Scientist: The target is a glyoxalase-like domain-containing protein from Micromonospora, with this sequence: MDEQITPILRTDNAEAAVAWYGRLGFTKDWEHRFEPDLPLFVSISRGPMRIFLSEHKGDARPDTLLYLSVHDIDAVAAEFGLSVQQAPWGPEIEVRDPDGNRLRLGATQS

The starting minibinder is: MSREERRQRYIETFERLFEKIGDDAEAFHANLRTLERYLREDEDPFSDEEIEELIRVIEERWREWLRRNQ

Backbone model:
């Protein structure tokens, strides 16, 4: 496998976050919990993009910003009721997940 | 739950994780790091020696699992 990056994002409620990221086309790959009542650690993915979501306070800070290059920016904008911003470098939107993490989306180059 | 019972449970839950992640080293190490932090910062923390021993056991179990499940 080539080199890769997997962001770890803070969430207070992984189940809710997984549902929210589903609106962006992510699906849950697996989840892990050390004991029945302990915080969750979850993997979600969409194509080559993978994100870990952690309910553990020590893993990640809230309010993280990610930039995602996607093919479906217009569909995402419609899903969230947003207008696509037309910057000199291309179309762009920003969405905020339930925990305050920010996803800035731009269109992939064809 | 006693300290030894907790220790055994963490080993068992990690062994169940192997089937989910296979040879995914990023997933394995991320979860192992999270467990280490949790055990150190809990209200009834594990000692550095207990944590090191537990980590070594889990890592060996994962390498063994990988050899059997190529």
């Amino acid at each position: 496998m080539d080199e890769q990056i997997t962001p770890i994002l803070r969430t207070d409620n992984a189940e809710a976050a997984v549902a929210w990221y589903g609106r962006l086309g992510f699906t849950k790959d697996w989840e892990h919990r050390f004991e029945p009542d302990l915080p969750l650690f979850v993997s979600i993915s969409r194509g080559p993009m993978r994100i870990f979501l952690s309910e553990h306070k020590g893993d990640a800070r809230p309010d993280t910003l990610l930039y995602l290059s996607v093919h479906d920016i217009d569909a995402v904008a419609a899903e969230f009721g947003l207008s696509v911003q037309q910057a000199p470098w291309g179309p762009e939107i920003e969405v905020r997940d339930p925990d305050g993490n920010r996803l800035r989306l731009g269109a992939t180059q064809s | 739950m006693s300290r030894e019972e907790r220790r055994q449970r963490y080993i068992e839950t990690f062994e169940r994780l192997f089937e989910k992640i296979g040879d995914d080293a990023e997933a394995f190490h991320a979860n192992l790091r999270t467990l280490e932090r949790y055990l150190r910062e809990d209200e009834d923390p594990f000692s550095d020696e207990e944590i090191e021993e537990l980590i070594r056991v889990i890592e060996e179990r994962w390498r063994e699992w990988l050899r059997r499940n190529q």

Colleague: All the structures and binding verdicts here are computed predictions, not measurements.

Scientist: What does I21Q/T34R do to the binder?

Colleague: It is predicted to impair binding severely. In the starting design, I21 rests against the target's W30, while T34 touches the target's F34 and H56 and hydrogen-bonds to its D59. The candidate has no reliable docked structure. Lost hydrophobic contact or crowding by arginine could be responsible, and the starting design remains the template.

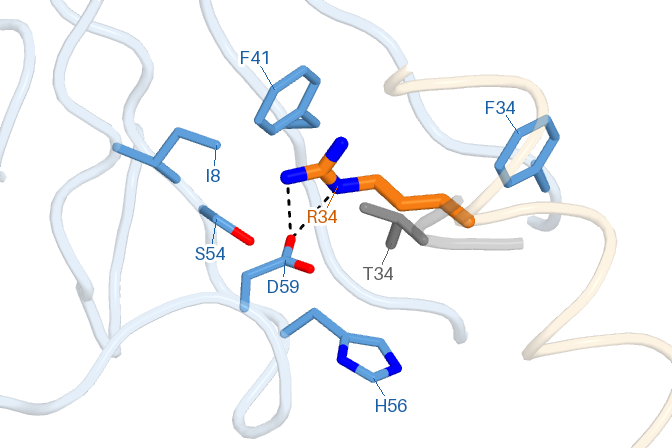
T34R is shown with the old side chain in gray, the new one in orange, and target residues including F34, H56 and D59 in blue. In every panel, a dashed line is a polar contact in that particular model; a bond that most other predictions lack is treated as absent in the text.

Scientist: And E26Y, in the second helix?

Colleague: That comes out far behind in the prediction. E26 hydrogen-bonds to the target's Q4 and T6 and forms a salt bridge with its R50. With tyrosine, the binder cannot be placed with confidence, perhaps because the large ring fits poorly there.

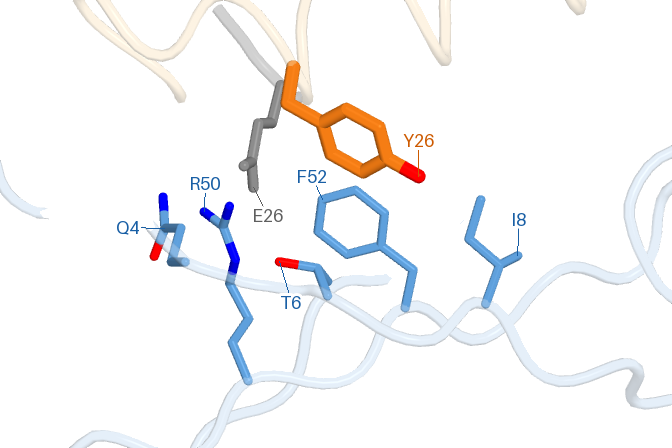
E26Y is shown near target residues Q4, T6, R50 and F52.

Scientist: How about D24Y/E26L?

Colleague: It is a much poorer predicted binder, with no dependable placement. D24, in the loop between the helices, also pairs with the target's R50. Removing both acids may leave that arginine without a partner, though the new side chains could also simply fit badly.

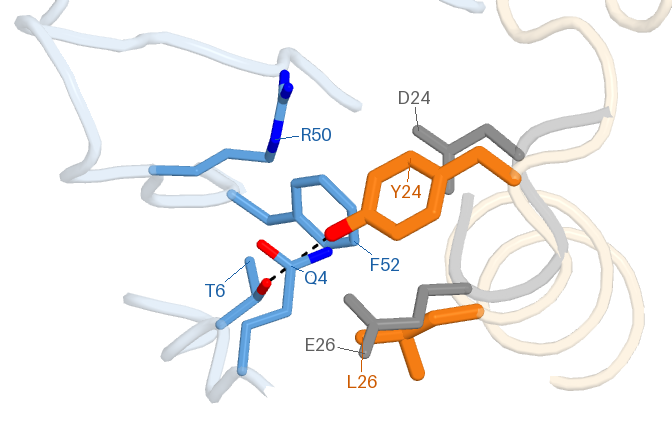
D24Y/E26L is shown with target residues Q4, T6, R50 and F52.

Scientist: What happens with L17M/N31V?

Colleague: The prediction is about level, so the template stays. In the first helix, M17 keeps leucine's contact with the target's H32 and reaches its W30. In the second, N31 touches the target's H32 and F41, and valine adds W30 and F34. Possibly offsetting this, the binder's K20 loses a hydrogen bond to the backbone of target E31, and its A30 loses contact with F41.

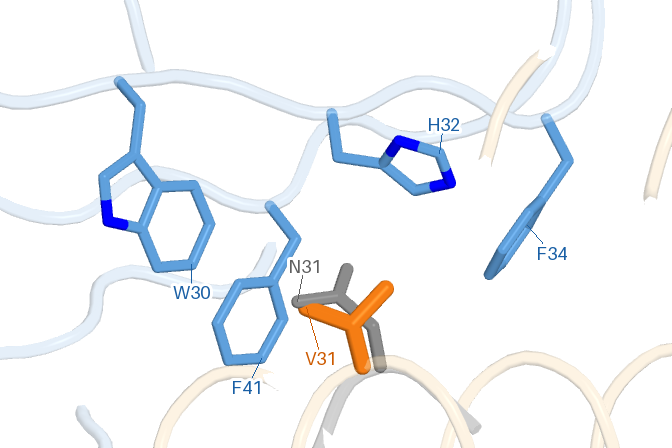
N31V is shown among target residues W30, H32, F34 and F41.

Scientist: Next is A27I/R37H.

Colleague: The calculation strongly disfavors it and finds no convincing complex. In the template's second helix, A27 lies against the target's W30, and R37 bonds to the backbone of target G58 and pairs with D59. Isoleucine may be too large, and histidine is shorter than arginine and mostly uncharged, but their effects cannot be separated.

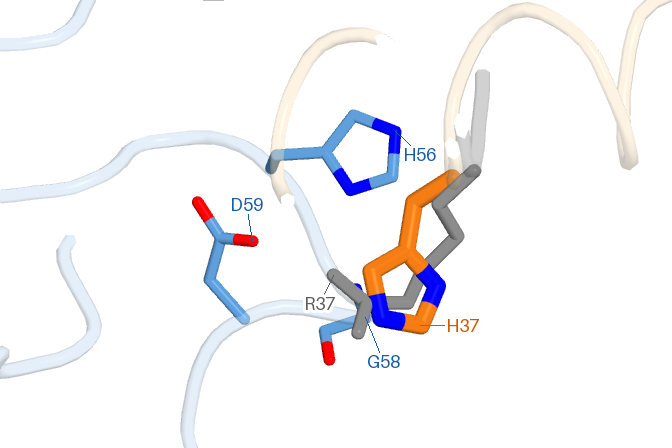
R37H is shown beside target residues H56, G58 and D59.

Scientist: What about T13S, in the first helix?

Colleague: It is a better predicted binder and becomes the template. Threonine only leans on the target's F34. Serine keeps that contact and hydrogen-bonds to the target's H32 and the backbone of R33, although the binder's N31 slips off F41. Dropping the methyl group plausibly lets the hydroxyl approach these partners.

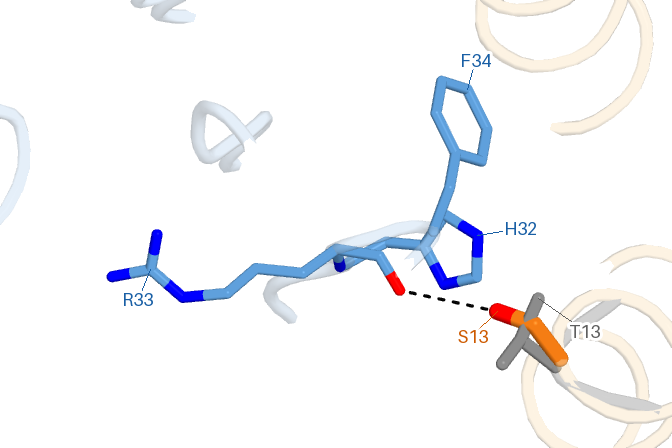
T13S is shown with target residues H32, R33 and F34.

Scientist: On that template, how does E26I fare?

Colleague: It is essentially tied by the score and is not kept. Isoleucine trades glutamate's polar bonds for nonpolar contact with the target's Q4 and F52, while the binder's S13, F14 and N31 gain contacts with target H32. So the charge at 26 appears dispensable, at least with D24 present, and tyrosine's trouble more likely lies in its shape.

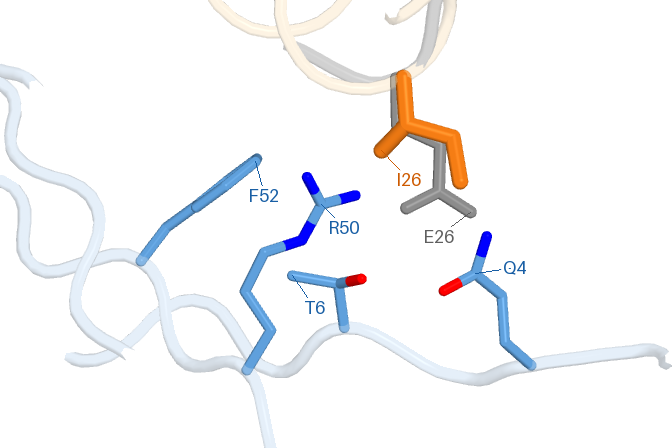
E26I is shown near target residues Q4, T6, R50 and F52.

Scientist: And A27N?

Colleague: Predicted binding falls sharply, and no trustworthy arrangement emerges. Alanine's methyl group sits against the target's W30, where a larger, polar amide probably lacks room. A tight space would also fit the result for A27I/R37H.

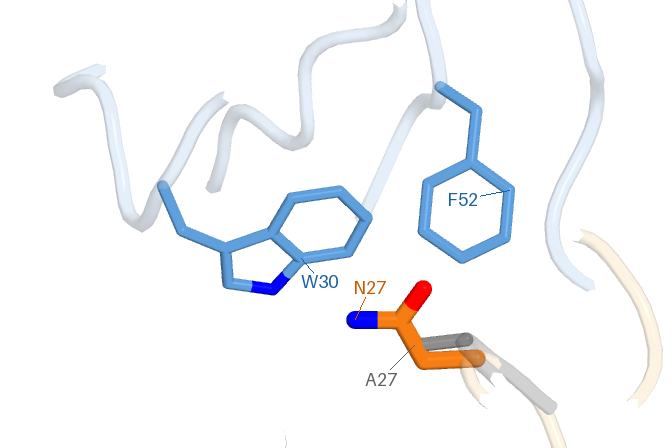
A27N is shown beside target residues W30 and F52.

Scientist: What does L17I/L35Y give?

Colleague: It is inferior by the score. I17 still touches the target's H32. L35, in the second helix, rests on target F34, and tyrosine adds contact with H32 and hydrogen bonds to the backbone of H32 and P39. However, the binder's Y10 lets go of target E35, and S13 loses its bond to R33. The added contacts bring no net benefit.

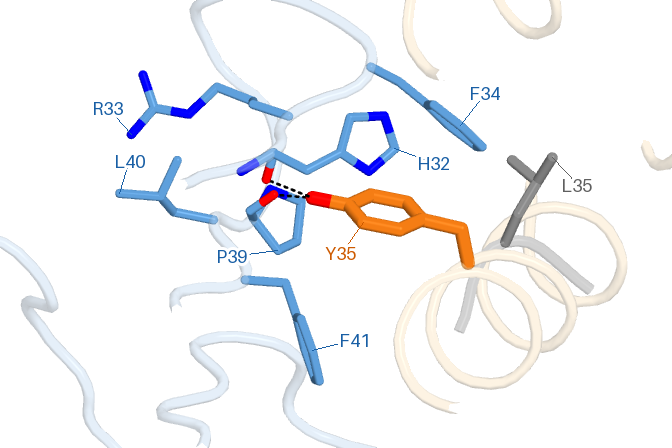
L35Y is shown with target residues including H32, F34 and P39.

Scientist: How does M1Y/L35V compare?

Colleague: Predicted binding hardly changes, so the template stands. M1 only grazes the target's E35, and tyrosine finds no lasting contact. Valine preserves the contact with target F34, suggesting that a smaller hydrophobic residue suffices. The binder's S13 and K20 gain bonds to target H32. The Y10 and S13 losses recur, so alone they don't explain the previous candidate's decline.

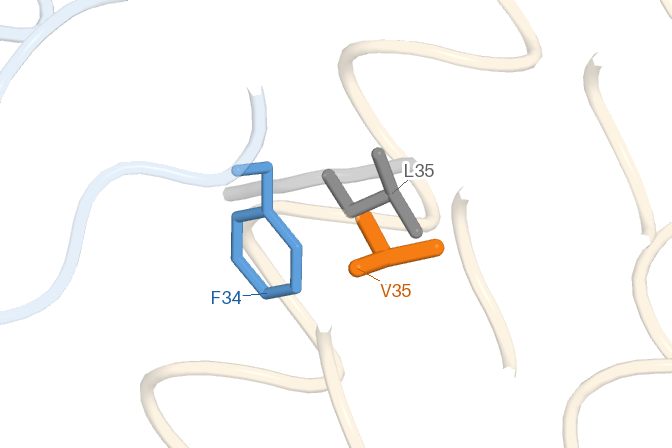
L35V is shown against the target's F34.

Scientist: What of L17D/A30I?

Colleague: The pair is predicted to impair binding greatly, leaving the docking uncertain. In the template, L17 covers the target's H32, and A30 fits against its F41 and F52. Aspartate may bury a charge, and isoleucine may crowd those rings. Either could account for it.

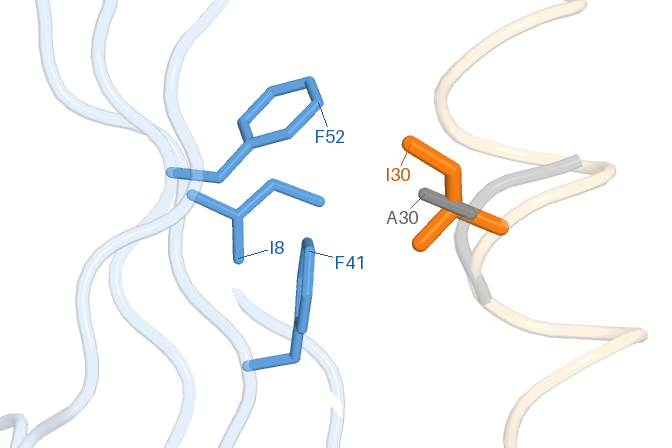
A30I is shown among target residues I8, F41 and F52.

Scientist: And F14Q/L35I?

Colleague: That comes out behind in the prediction. The binder's F14, in the first helix, lies against the target's F34, whereas glutamine only brushes it and H32. I35 retains leucine's contact with F34. Losing the aromatic ring is the likelier cause, though it is not tested alone.

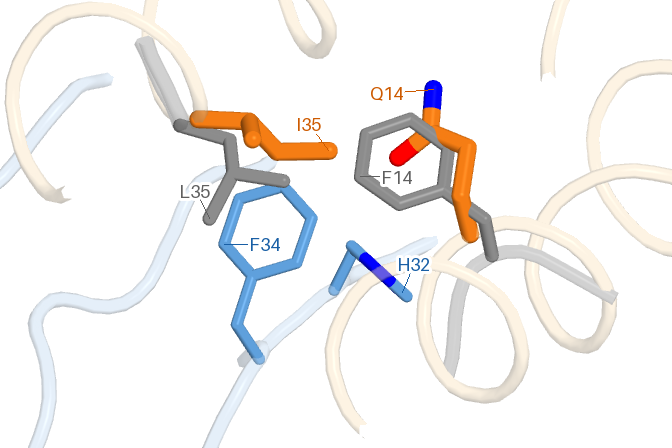
F14Q/L35I is shown with target residues H32 and F34.

Scientist: What happens with N31L/Y38D?

Colleague: The calculation strongly favors it, making it the new template. N31 touches only the target's H32, while leucine nestles among its W30, F34 and F41, an aromatic patch that should suit a hydrophobic side chain. Further along the helix, aspartate swaps tyrosine's contact with target L38 for a hydrogen bond to H56. The binder's S13 and K20 also gain bonds to H32, while Y10 leaves target E35. Neither mutation can take the credit alone.

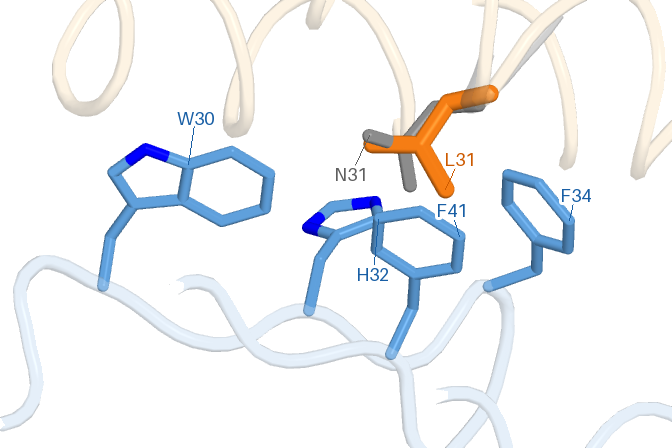
N31L is shown among target residues W30, H32, F34 and F41.

Scientist: From there, what does E26T do?

Colleague: The prediction is much the same, and it is not adopted. Threonine gives up the bonds to the target's Q4, T6 and R50 and touches F52 instead. As with isoleucine, a compact branched residue seems an adequate substitute.

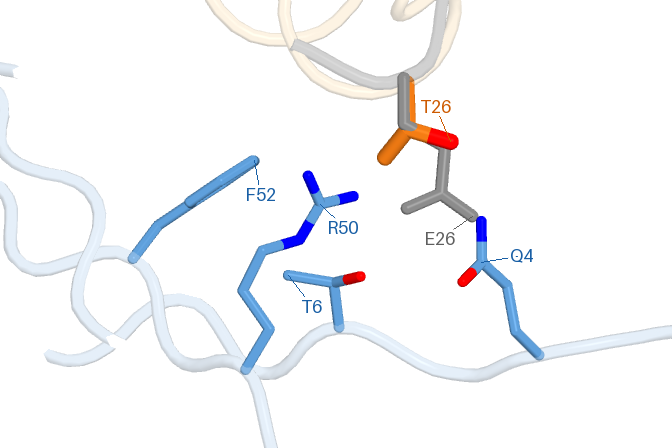
E26T is shown near target residues Q4, T6, R50 and F52.

Scientist: How about S13Y/T34K?

Colleague: It is far inferior by the score, with no credible complex. The template's S13 hydrogen-bonds to the target's H32 and the backbone of F34, and T34 bonds to target D59 beside H56. Both replacements are much larger and may not fit. Like arginine earlier, lysine could pair with D59 in principle, but both are tried only alongside another mutation.

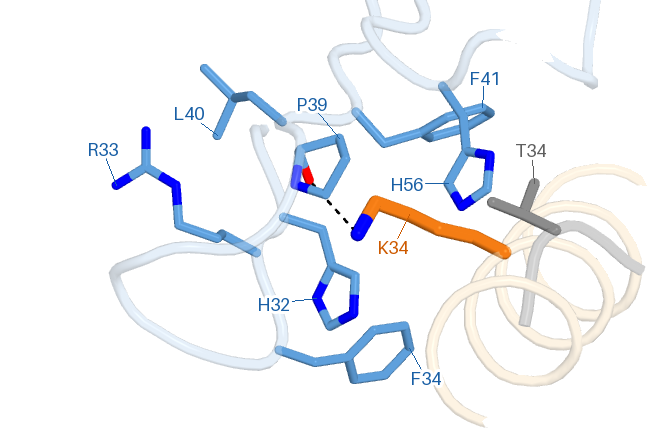
T34K is shown with target residues including F34, F41 and H56.

Scientist: And L35E?

Colleague: This is a far poorer predicted binder. Leucine sits against the target's F34, but glutamate merely skims F34, H32 and H56. The binder's F14 also loses contact with F34, and S13 loses some hydrogen bonds. A charge beside that ring probably unsettles the surrounding fit, which valine does not seem to do.

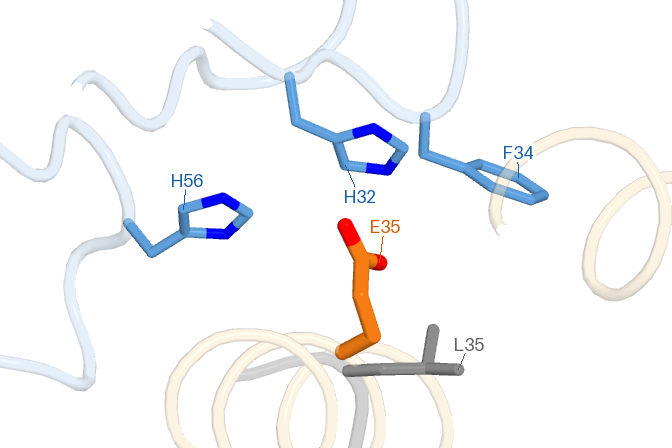
L35E is shown near target residues H32, F34 and H56.

Scientist: What does K20E/L31A give?

Colleague: It comes out far behind in the prediction, without a reliable binding position. The template's K20 bonds to the target's H32 and the backbone of E31, and L31 fills the aromatic patch. Glutamate may be repelled by the target's nearby acids, and alanine may leave a cavity.

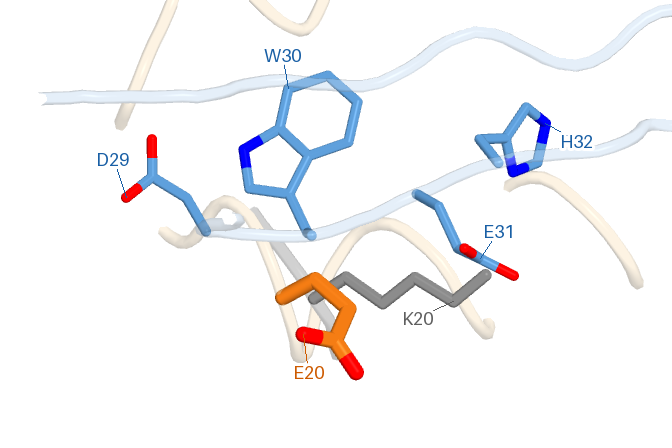
K20E is shown beside target residues D29, W30, E31 and H32.

Scientist: How does R9H/R37F fare?

Colleague: The calculation disfavors it. R9, in the first helix, forms a salt bridge with the target's E35, and R37 forms one with D59. Histidine still hydrogen-bonds to E35 and reaches the backbone of target F34, while phenylalanine only touches G58. Losing the charge pairs plausibly outweighs the new bonding.

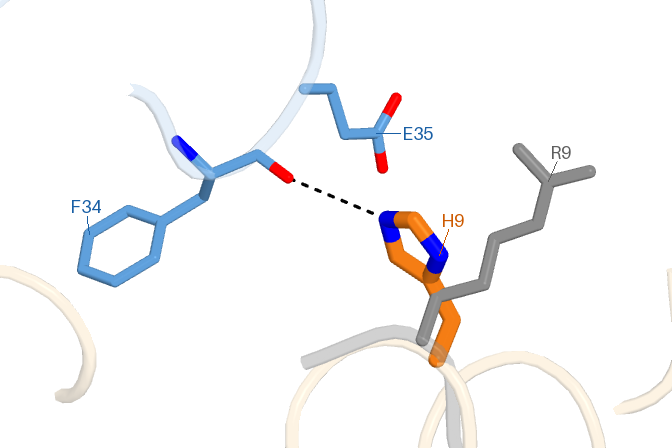
R9H is shown with target residues F34 and E35.

Scientist: And R7S/F46W?

Colleague: It is predicted to improve binding and becomes the template. Neither position, 7 in the first helix or 46 in a loop, touches the target consistently before or after. The binder's D38 settles against target H56, but the contacts don't really explain the gain.

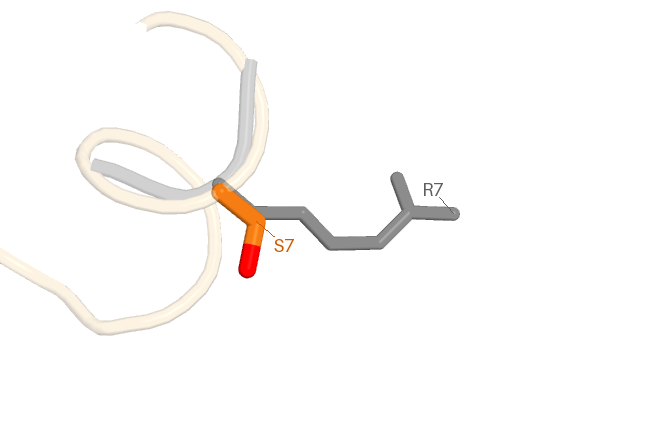
R7S is shown with no target residue close enough to be drawn.

Scientist: Which design is best overall?

Colleague: That one, carrying R7S/T13S/N31L/Y38D/F46W. It is a far better predicted binder than the start, with a confidently modelled interface. Its sequence is: MSREERSQRYIESFERLFEKIGDDAEAFHALLRTLERDLREDEDPWSDEEIEELIRVIEERWREWLRRNQ

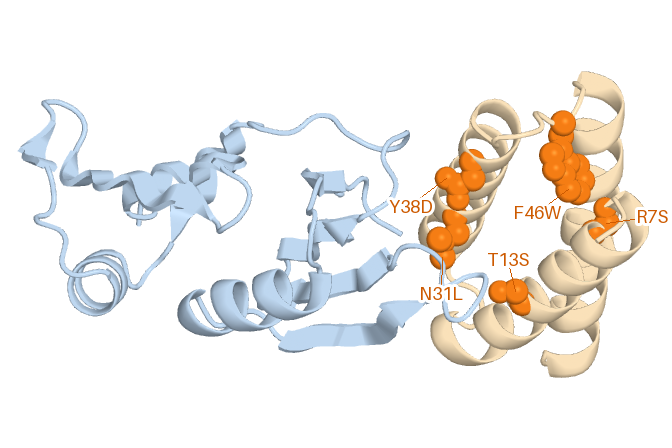
The final complex is shown with the target in pale blue, the binder in pale orange, and side chains that differ from the start as orange spheres.

Scientist: So what does this target want from a binder?

Colleague: The predictions favor hydrophobic cover for the target's W30, H32, F34, F41 and F52, supplied by the binder's F14, L17, I21, L31 and L35, with small alanines at 27 and 30. Serine at 13 has the clearest individual support, hydrogen-bonding beside target H32.

Around that core, they favor the binder's R9 and R37 facing target E35 and D59, K20 by H32, D24 facing R50, and T34 and D38 beside H56, though these preferences rest on paired mutations. Binder position 26 accepts glutamate, isoleucine or threonine.

The clearest things to avoid in the binder are tyrosine at 26, asparagine at 27 and glutamate at 35. Paired mutations also argue against bulk at 13, 30 and 34, acids at 17 and 20, and alanine at 31.